# A nanobody against a DUF3006 protein

The target was a small DUF3006 domain-containing protein, possibly one domain of a longer chain. Its site combined helical surfaces, neighboring strands and short loops, mixing acidic and hydrophobic side chains.

Target sequence: MKSYMTIDRIEGKFAICELEFISTEQSAEVDYWERDTEMIDVPTAMLKDPEQGDVFMVEHEKETLYRIYGKDNEEKRRRIEALKAIMG

Starting nanobody: QVQLQESGGGLVQAGGSLRLSCAASGTIINILLGGWYRQAPGKERELVASIIVKIRIKYADSVKGRFTISRDNAKNTVYLQMNSLKPEDTAVYYCAVRVFYDGILIPSRLYWGQGTQVTVSS

Structure prediction before any mutation:
Amino acid sequence: MKSYMTIDRIEGKFAICELEFISTEQSAEVDYWERDTEMIDVPTAMLKDPEQGDVFMVEHEKETLYRIYGKDNEEKRRRIEALKAIMG
Amino acid sequence: QVQLQESGGGLVQAGGSLRLSCAASGTIINILLGGWYRQAPGKERELVASIIVKIRIKYADSVKGRFTISRDNAKNTVYLQMNSLKPEDTAVYYCAVRVFYDGILIPSRLYWGQGTQVTVSS
């Protein structure tokens, strides 16, 4: 499935990532902080300039990544704005 | 790093009540999301209740009107008040939270507690 993946932190040569188990097409139906997720380690060499909080678009089955598209800065921006609105 | 300490589980007769507590500790934090999940033997883990910044609360249909989730901001603690307990509420209950660290506007990963057993006898 095609989903979002968020960088929690960088540890050496790996990005510690939170992988979402809902498709990007269905993601609007569930607030992103309530989605089902799993933590995976991704080599930083497979990511372009990964930083804490970055949102990537990926294709996966279970915890296995088949494709890493790239950063989704629009989705990152939407998540920040949604949090600001809630925290008020 | 965030650490969660769960308490309040145990054995109770049907119709009884329990209050679960989940205290979050670590670097200066604020709880964004607090949630309680449960898993009975041979079943998938299910969401029981969640609270986001005290203004958005969700419950599983099976617990509505019986369970109440709440948060104490000063103690960084999430509570689940469970009333009118039934044998089908028997499960291991897990606390889960997302926090903000001081100065960071992006929420943390989801942190999980170790689980606390709730057993409701008929």

Numbering runs sequentially along each chain rather than following an antibody scheme. All structures and binding effects here were predictions and may be mistaken. Each trial was compared with the parent sequence, the best design up to that point.

## CDR3 and its neighbors

Trial 1 changed Leu105 to Asp in the nanobody's CDR3, which was computed to be about neutral. Leucine had rested against target Lys84, while aspartate only grazed Ile80, Leu83 and Lys84, forming no salt bridge. That leucine contact apparently mattered little here, and the parent stayed.

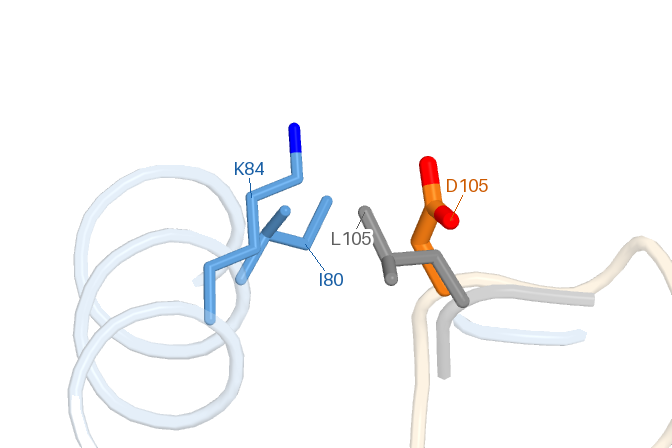
Leu105 to Asp near target Ile80 and Lys84, with the old side chain gray, the new one orange and target residues blue. The close-ups each come from a single predicted structure, whose polar contacts are dashed; the text follows the consensus of the predictions, so the two can differ.

In trial 2, Pro107 to Phe in CDR3 also made no appreciable computed difference. Proline lay against target Tyr32 and Leu83, and the larger ring reached Trp33 and Arg79 as well. The pocket seemed to have room, but the extra contact brought no gain, so proline remained.

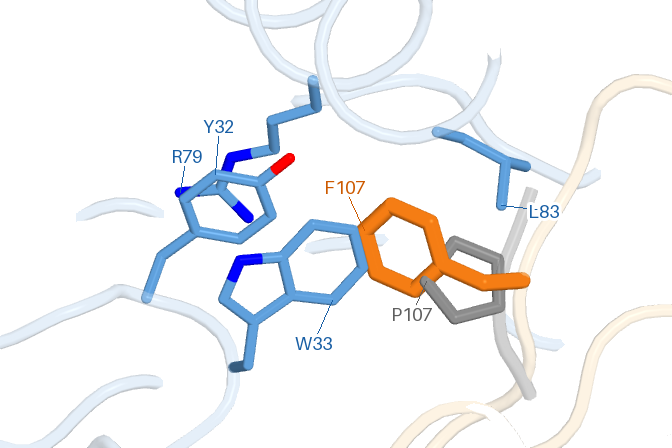
Pro107 to Phe with target Tyr32, Trp33, Arg79 and Leu83.

Trial 3 combined Ser50 to Ala and Arg56 to Lys in CDR2 with Ser108 to Val in CDR3, and was computed to be unfavorable. The serines had brushed target Glu34 and Asp8, respectively, and Arg56 had formed a salt bridge with Asp31. The variant could not be placed reliably, leaving the cause unresolved.

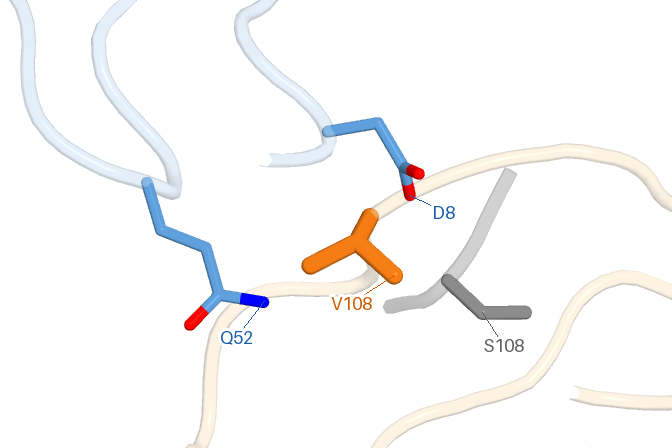
Ser108 to Val near target Asp8 and Gln52.

Trial 4 made three CDR3 substitutions, Arg98 to His, Leu105 to Val and Ile106 to Leu, with an unfavorable computed result. The parent's Leu105 and Ile106 had touched target Lys84 and Gly53. Arg98 had paired with target Glu18, lain against Trp33 and hydrogen-bonded to its backbone. Histidine, shorter and mostly uncharged, would struggle to do all that, although no dependable pose emerged to confirm it.

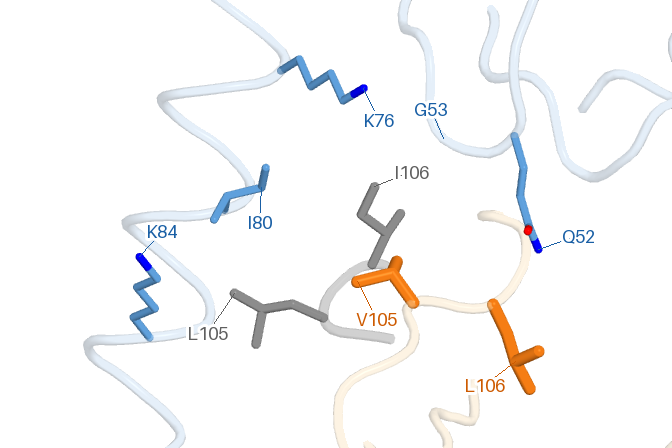
Leu105 to Val and Ile106 to Leu, laid onto the parent's pose, with target Gly53, Ile80 and Lys84.

## The surface around the target's Trp33

Trial 5, Leu110 to Arg in CDR3, was computed to be favorable. The position kept its backbone hydrogen bond to target Glu18 and added bonds to the backbone of Trp33 and Arg35, while binder Ile52 lost touch with Glu34. Arginine's long reach and hydrogen-bond donors probably suited those exposed backbone groups. This became the parent sequence.

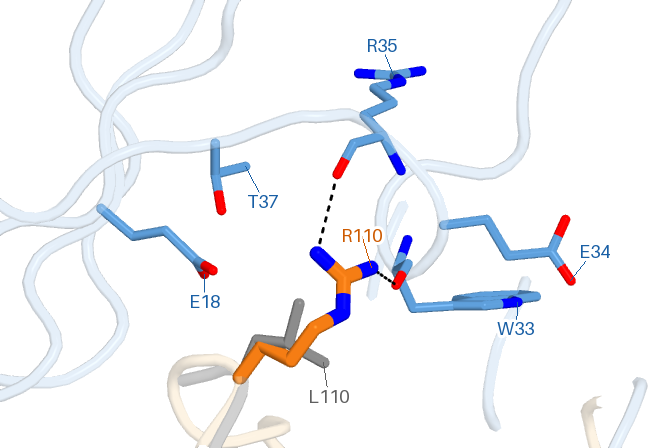
Leu110 to Arg with target Glu18, Trp33 and Arg35.

Trial 6 brought together Leu33 to Tyr in CDR1, Val53 to Ile in CDR2 and Phe100 to Leu in CDR3, and the computed effect was favorable. Where leucine had skimmed target Trp33, tyrosine settled against Trp33 and Glu34 and hydrogen-bonded to the glutamate, as binder Ser50 now did too. Ile53 met target Ile86, while Leu100 kept phenylalanine's contact with Met87 but not Leu83. The tyrosine was a plausible contributor, but no substitution was isolated. All three were carried forward.

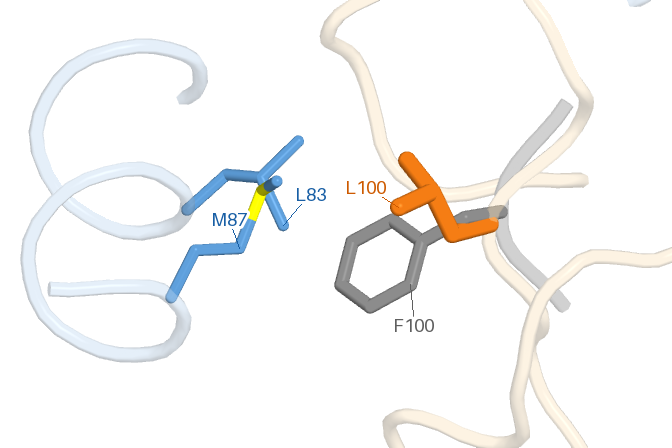
Phe100 to Leu beside target Leu83 and Met87.

In trial 7, Tyr111 to Asp in CDR3 was computed to be unfavorable. Tyrosine had only grazed target Asp8 and Arg9, and aspartate made no lasting contact. Hydrogen bonds from binder Tyr33 to target Glu34 and binder Tyr101 to target Asp8 vanished, suggesting an indirect effect on the loops or repulsion from Asp8.

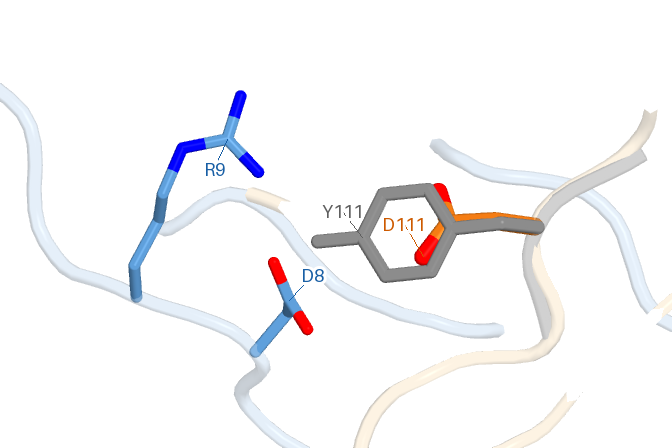
Tyr111 to Asp near target Asp8 and Arg9.

Ser50 to Lys in CDR2, trial 8, was likewise unfavorable in the computation. A salt bridge replaced serine's hydrogen bond to target Glu34, but binder Tyr33 lost its own bond there, and both it and binder Leu32 came away from target Trp33. The longer side chain may have crowded its neighbors, costing more than the charge pair offered.

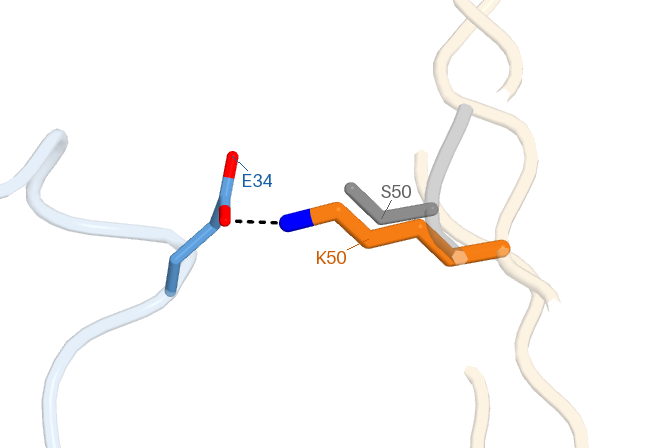
Ser50 to Lys beside target Glu34.

## The C-terminal helix and the strands

Trial 9 joined Tyr33 to Phe in CDR1 with Leu105 to Asp and Ile106 to Thr in CDR3, and was computed to be unfavorable. Phenylalanine kept the ring contacts but lacked the hydroxyl for bonding to target Glu34. Position 105 exchanged target Leu83, Lys84 and Met87 for Ile80, and position 106 kept Ile80 but lost Gly53. Any of these losses could have contributed.

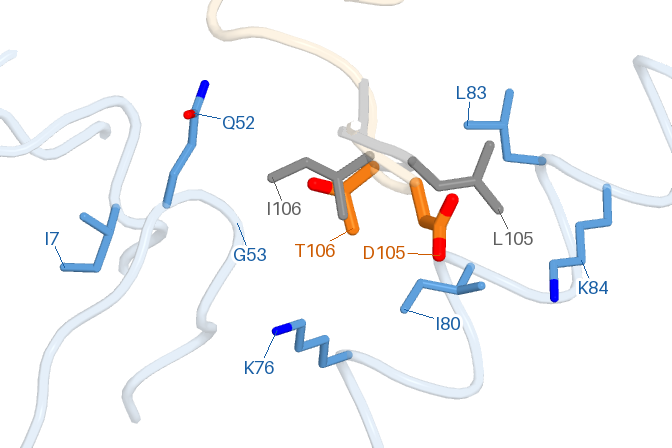
Ile106 to Thr and Leu105 to Asp with target Gly53, Ile80, Leu83 and Lys84.

For trial 10, Arg109 to Tyr in CDR3, the computed outcome was unfavorable. Tyrosine still lay against target Asp8, Glu18 and Met39, and it removed a positive charge near target Arg9, but the backbone hydrogen bond to Asp8 disappeared. That bond, and arginine's charge among acidic residues, probably outweighed the repulsion.

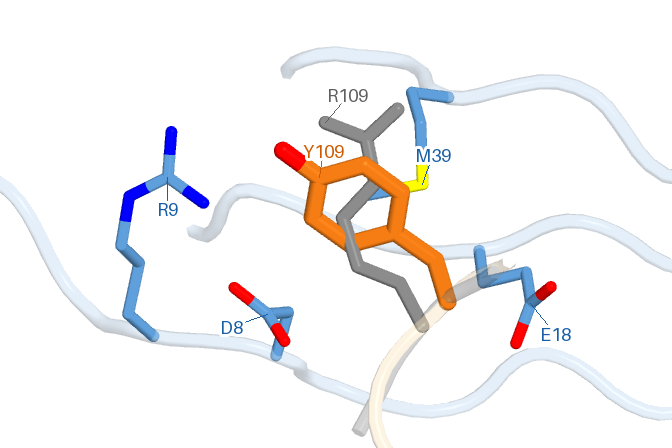
Arg109 to Tyr with target Asp8, Arg9, Glu18 and Met39.

Trial 11 returned Ile53 to Val and changed Lys54 to Asp in CDR2, alongside Pro107 to Leu in CDR3. The set was computed to be favorable. Valine kept target Ile86 and added Met87, Asp54 gave up lysine's contact with Ile86, and Leu107 sat against target Tyr32, Trp33 and Leu83 as proline had. Binder Arg110 regained a bond to the Trp33 backbone that had lapsed in trial 6, while binder Arg56 and Lys58 lost salt bridges to Glu34. These mixed shifts did not clearly explain the gain. The variant became the parent sequence.

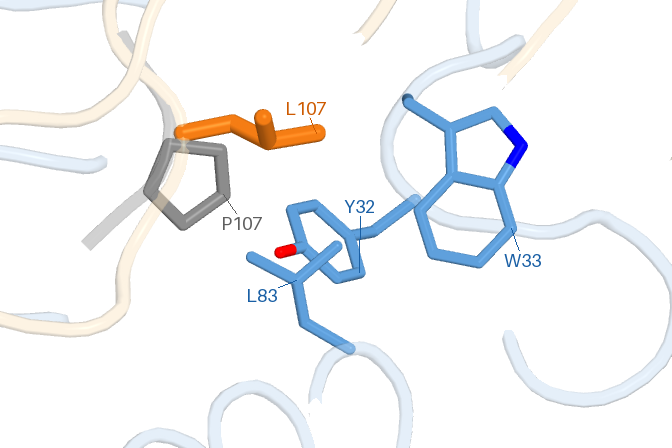
Pro107 to Leu among target Tyr32, Trp33 and Leu83.

## The hydrophobic contacts of the CDR loops

Trial 12 combined Ile52 to Leu in CDR2 with Ile106 to Tyr and Ser108 to Thr in CDR3, and was computed to be strongly unfavorable. Leu52 kept target Trp33 but lost Ile86. Tyr106 hydrogen-bonded to target Gln52 but left Ile80, and position 108 stayed peripheral. Binder Arg109 and Arg110 also lost hydrogen bonds to Asp8 and Trp33, hinting that CDR3 had shifted.

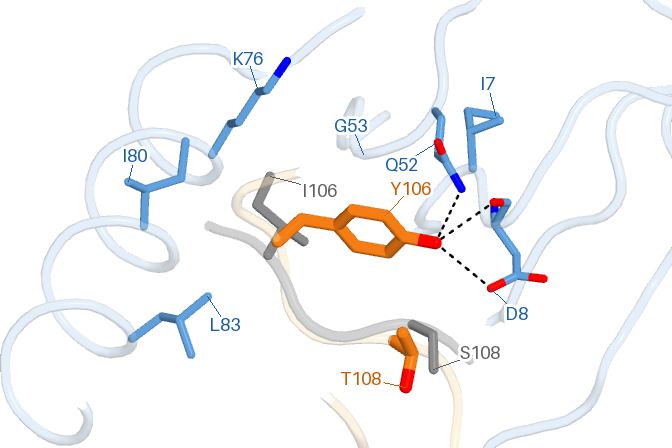
Ile106 to Tyr and Ser108 to Thr near target Asp8, Gln52, Gly53 and Ile80.

Trial 13 paired Ile106 to Tyr and Ser108 to Thr with Leu105 to Asp, again with a strongly unfavorable computed result. Position 105 lost its whole footprint on the target helix, Tyr106 retained Ile80 without Gly53, and Thr108 made only glancing contact. Binder Tyr33, Ile52 and Val53 lost contacts too, so the disturbance apparently spread beyond CDR3.

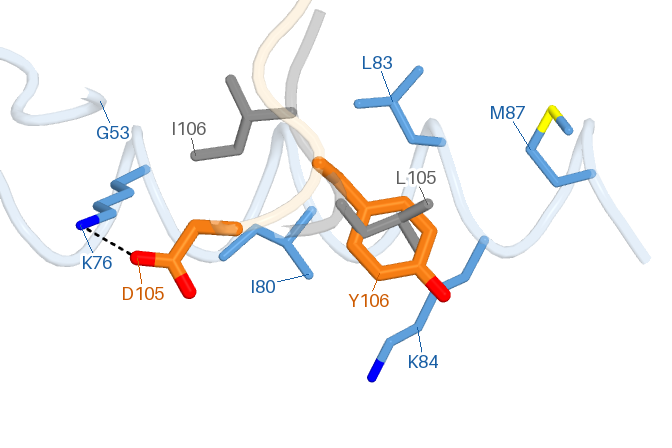
Ile106 to Tyr and Leu105 to Asp with target Gly53, Ile80, Lys84 and Met87.

In trial 14, Leu32 to Ile in CDR1, with Arg98 to Gln and Tyr111 to Lys in CDR3, was computed to be very unfavorable. Leu32 had covered target Leu83 and Met87, whereas Tyr111 had scarcely reached Asp8. Neutral glutamine could not reproduce Arg98's salt bridge to target Glu18, a possible cause, but the variant had no trustworthy pose.

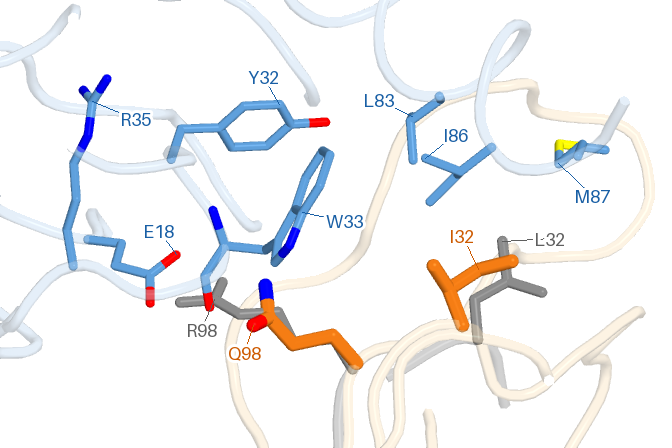
Arg98 to Gln and Leu32 to Ile with target Glu18, Trp33, Leu83 and Met87.

Trial 15, Asn30 to Ile in CDR1, came out as unfavorable in the computation. Neither side chain touched the target consistently. Other contacts shifted, with binder Leu105 losing Met87 and Ile106 losing Ile80, but nothing directly explained the result.

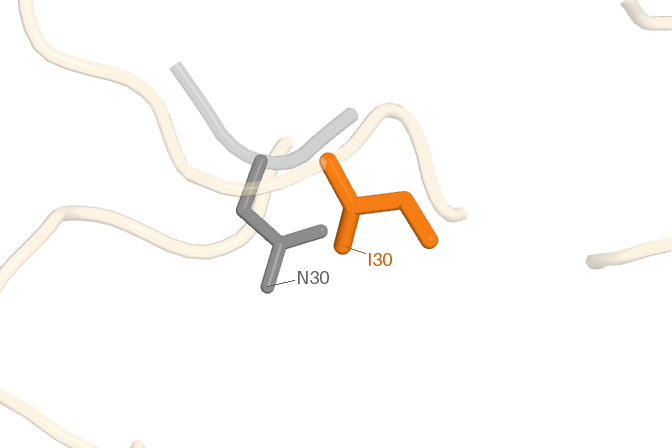
Asn30 to Ile, with no target residue close enough to draw.

Trial 16 made Ile52 to Leu alone in CDR2, and it was computed to be strongly unfavorable. Isoleucine had spanned target Trp33 and Ile86, while the leucine variant found no convincing placement. Since these side chains are isomers, the position of the branch probably mattered. This substitution might also account for much of the loss in trial 12.

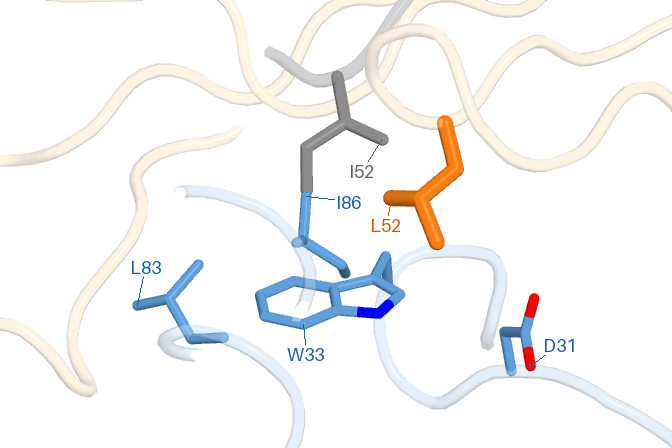
Ile52 to Leu with target Trp33, Leu83 and Ile86.

Trial 17 revisited Leu105 to Asp alone, which was now computed to be unfavorable. In this parent, leucine lay across target Ile80, Leu83, Lys84 and Met87, whereas aspartate merely brushed Ile80 and Leu83. Compared with trial 1, there was more hydrophobic contact to lose, which likely explained the different outcome.

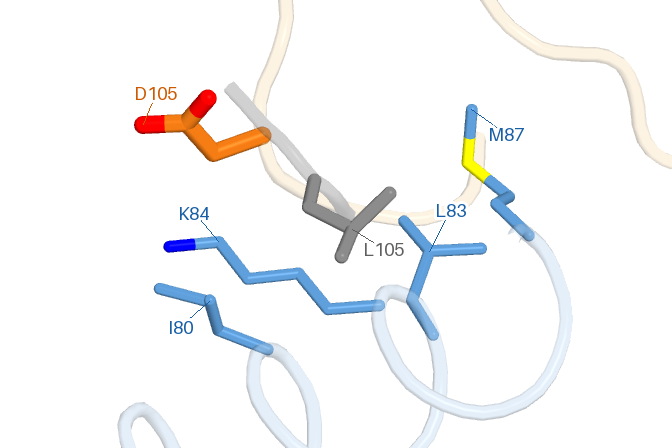
Leu105 to Asp with target Ile80, Leu83, Lys84 and Met87.

## The whole interface

The best design came from trial 11 and was computed to be far more favorable than the start, with moderate confidence in its predicted interface. It carried Leu33 to Tyr, Lys54 to Asp, Phe100 to Leu, Pro107 to Leu and Leu110 to Arg.

Final nanobody: QVQLQESGGGLVQAGGSLRLSCAASGTIINILYGGWYRQAPGKERELVASIIVDIRIKYADSVKGRFTISRDNAKNTVYLQMNSLKPEDTAVYYCAVRVLYDGILILSRRYWGQGTQVTVSS

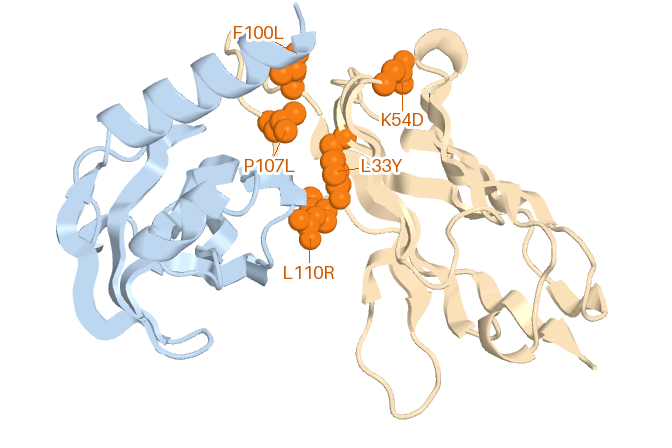
The final complex, with the target pale blue, the binder pale orange and side chains that differ from the start as orange spheres.

The predictions favored hydrophobic cover over the target's C-terminal helix, from Ile80 to Met87, supplied by binder Leu32, Val53, Ile55, Leu105 and Ile106. Binder Leu107 linked that helix to target Tyr32 and Trp33, as did Ile52 to Trp33, where the isoleucine shape itself appeared important.

Around the target's acidic residues and exposed backbone, the predictions favored hydrogen-bond donors: binder Tyr33 and a small Ser50 at Glu34, Arg98 and Arg110 at Glu18 and Trp33, and Arg109 at Asp8. Only Arg110 was shown to be a computed gain on its own.

They argued against leucine at binder position 52, lysine at 50, tyrosine at 109, isoleucine at 30, aspartate at 111, and aspartate at 105 once that position lay across the helix. Replacing Arg98 or Ile106 also went with computed losses, though always alongside other substitutions.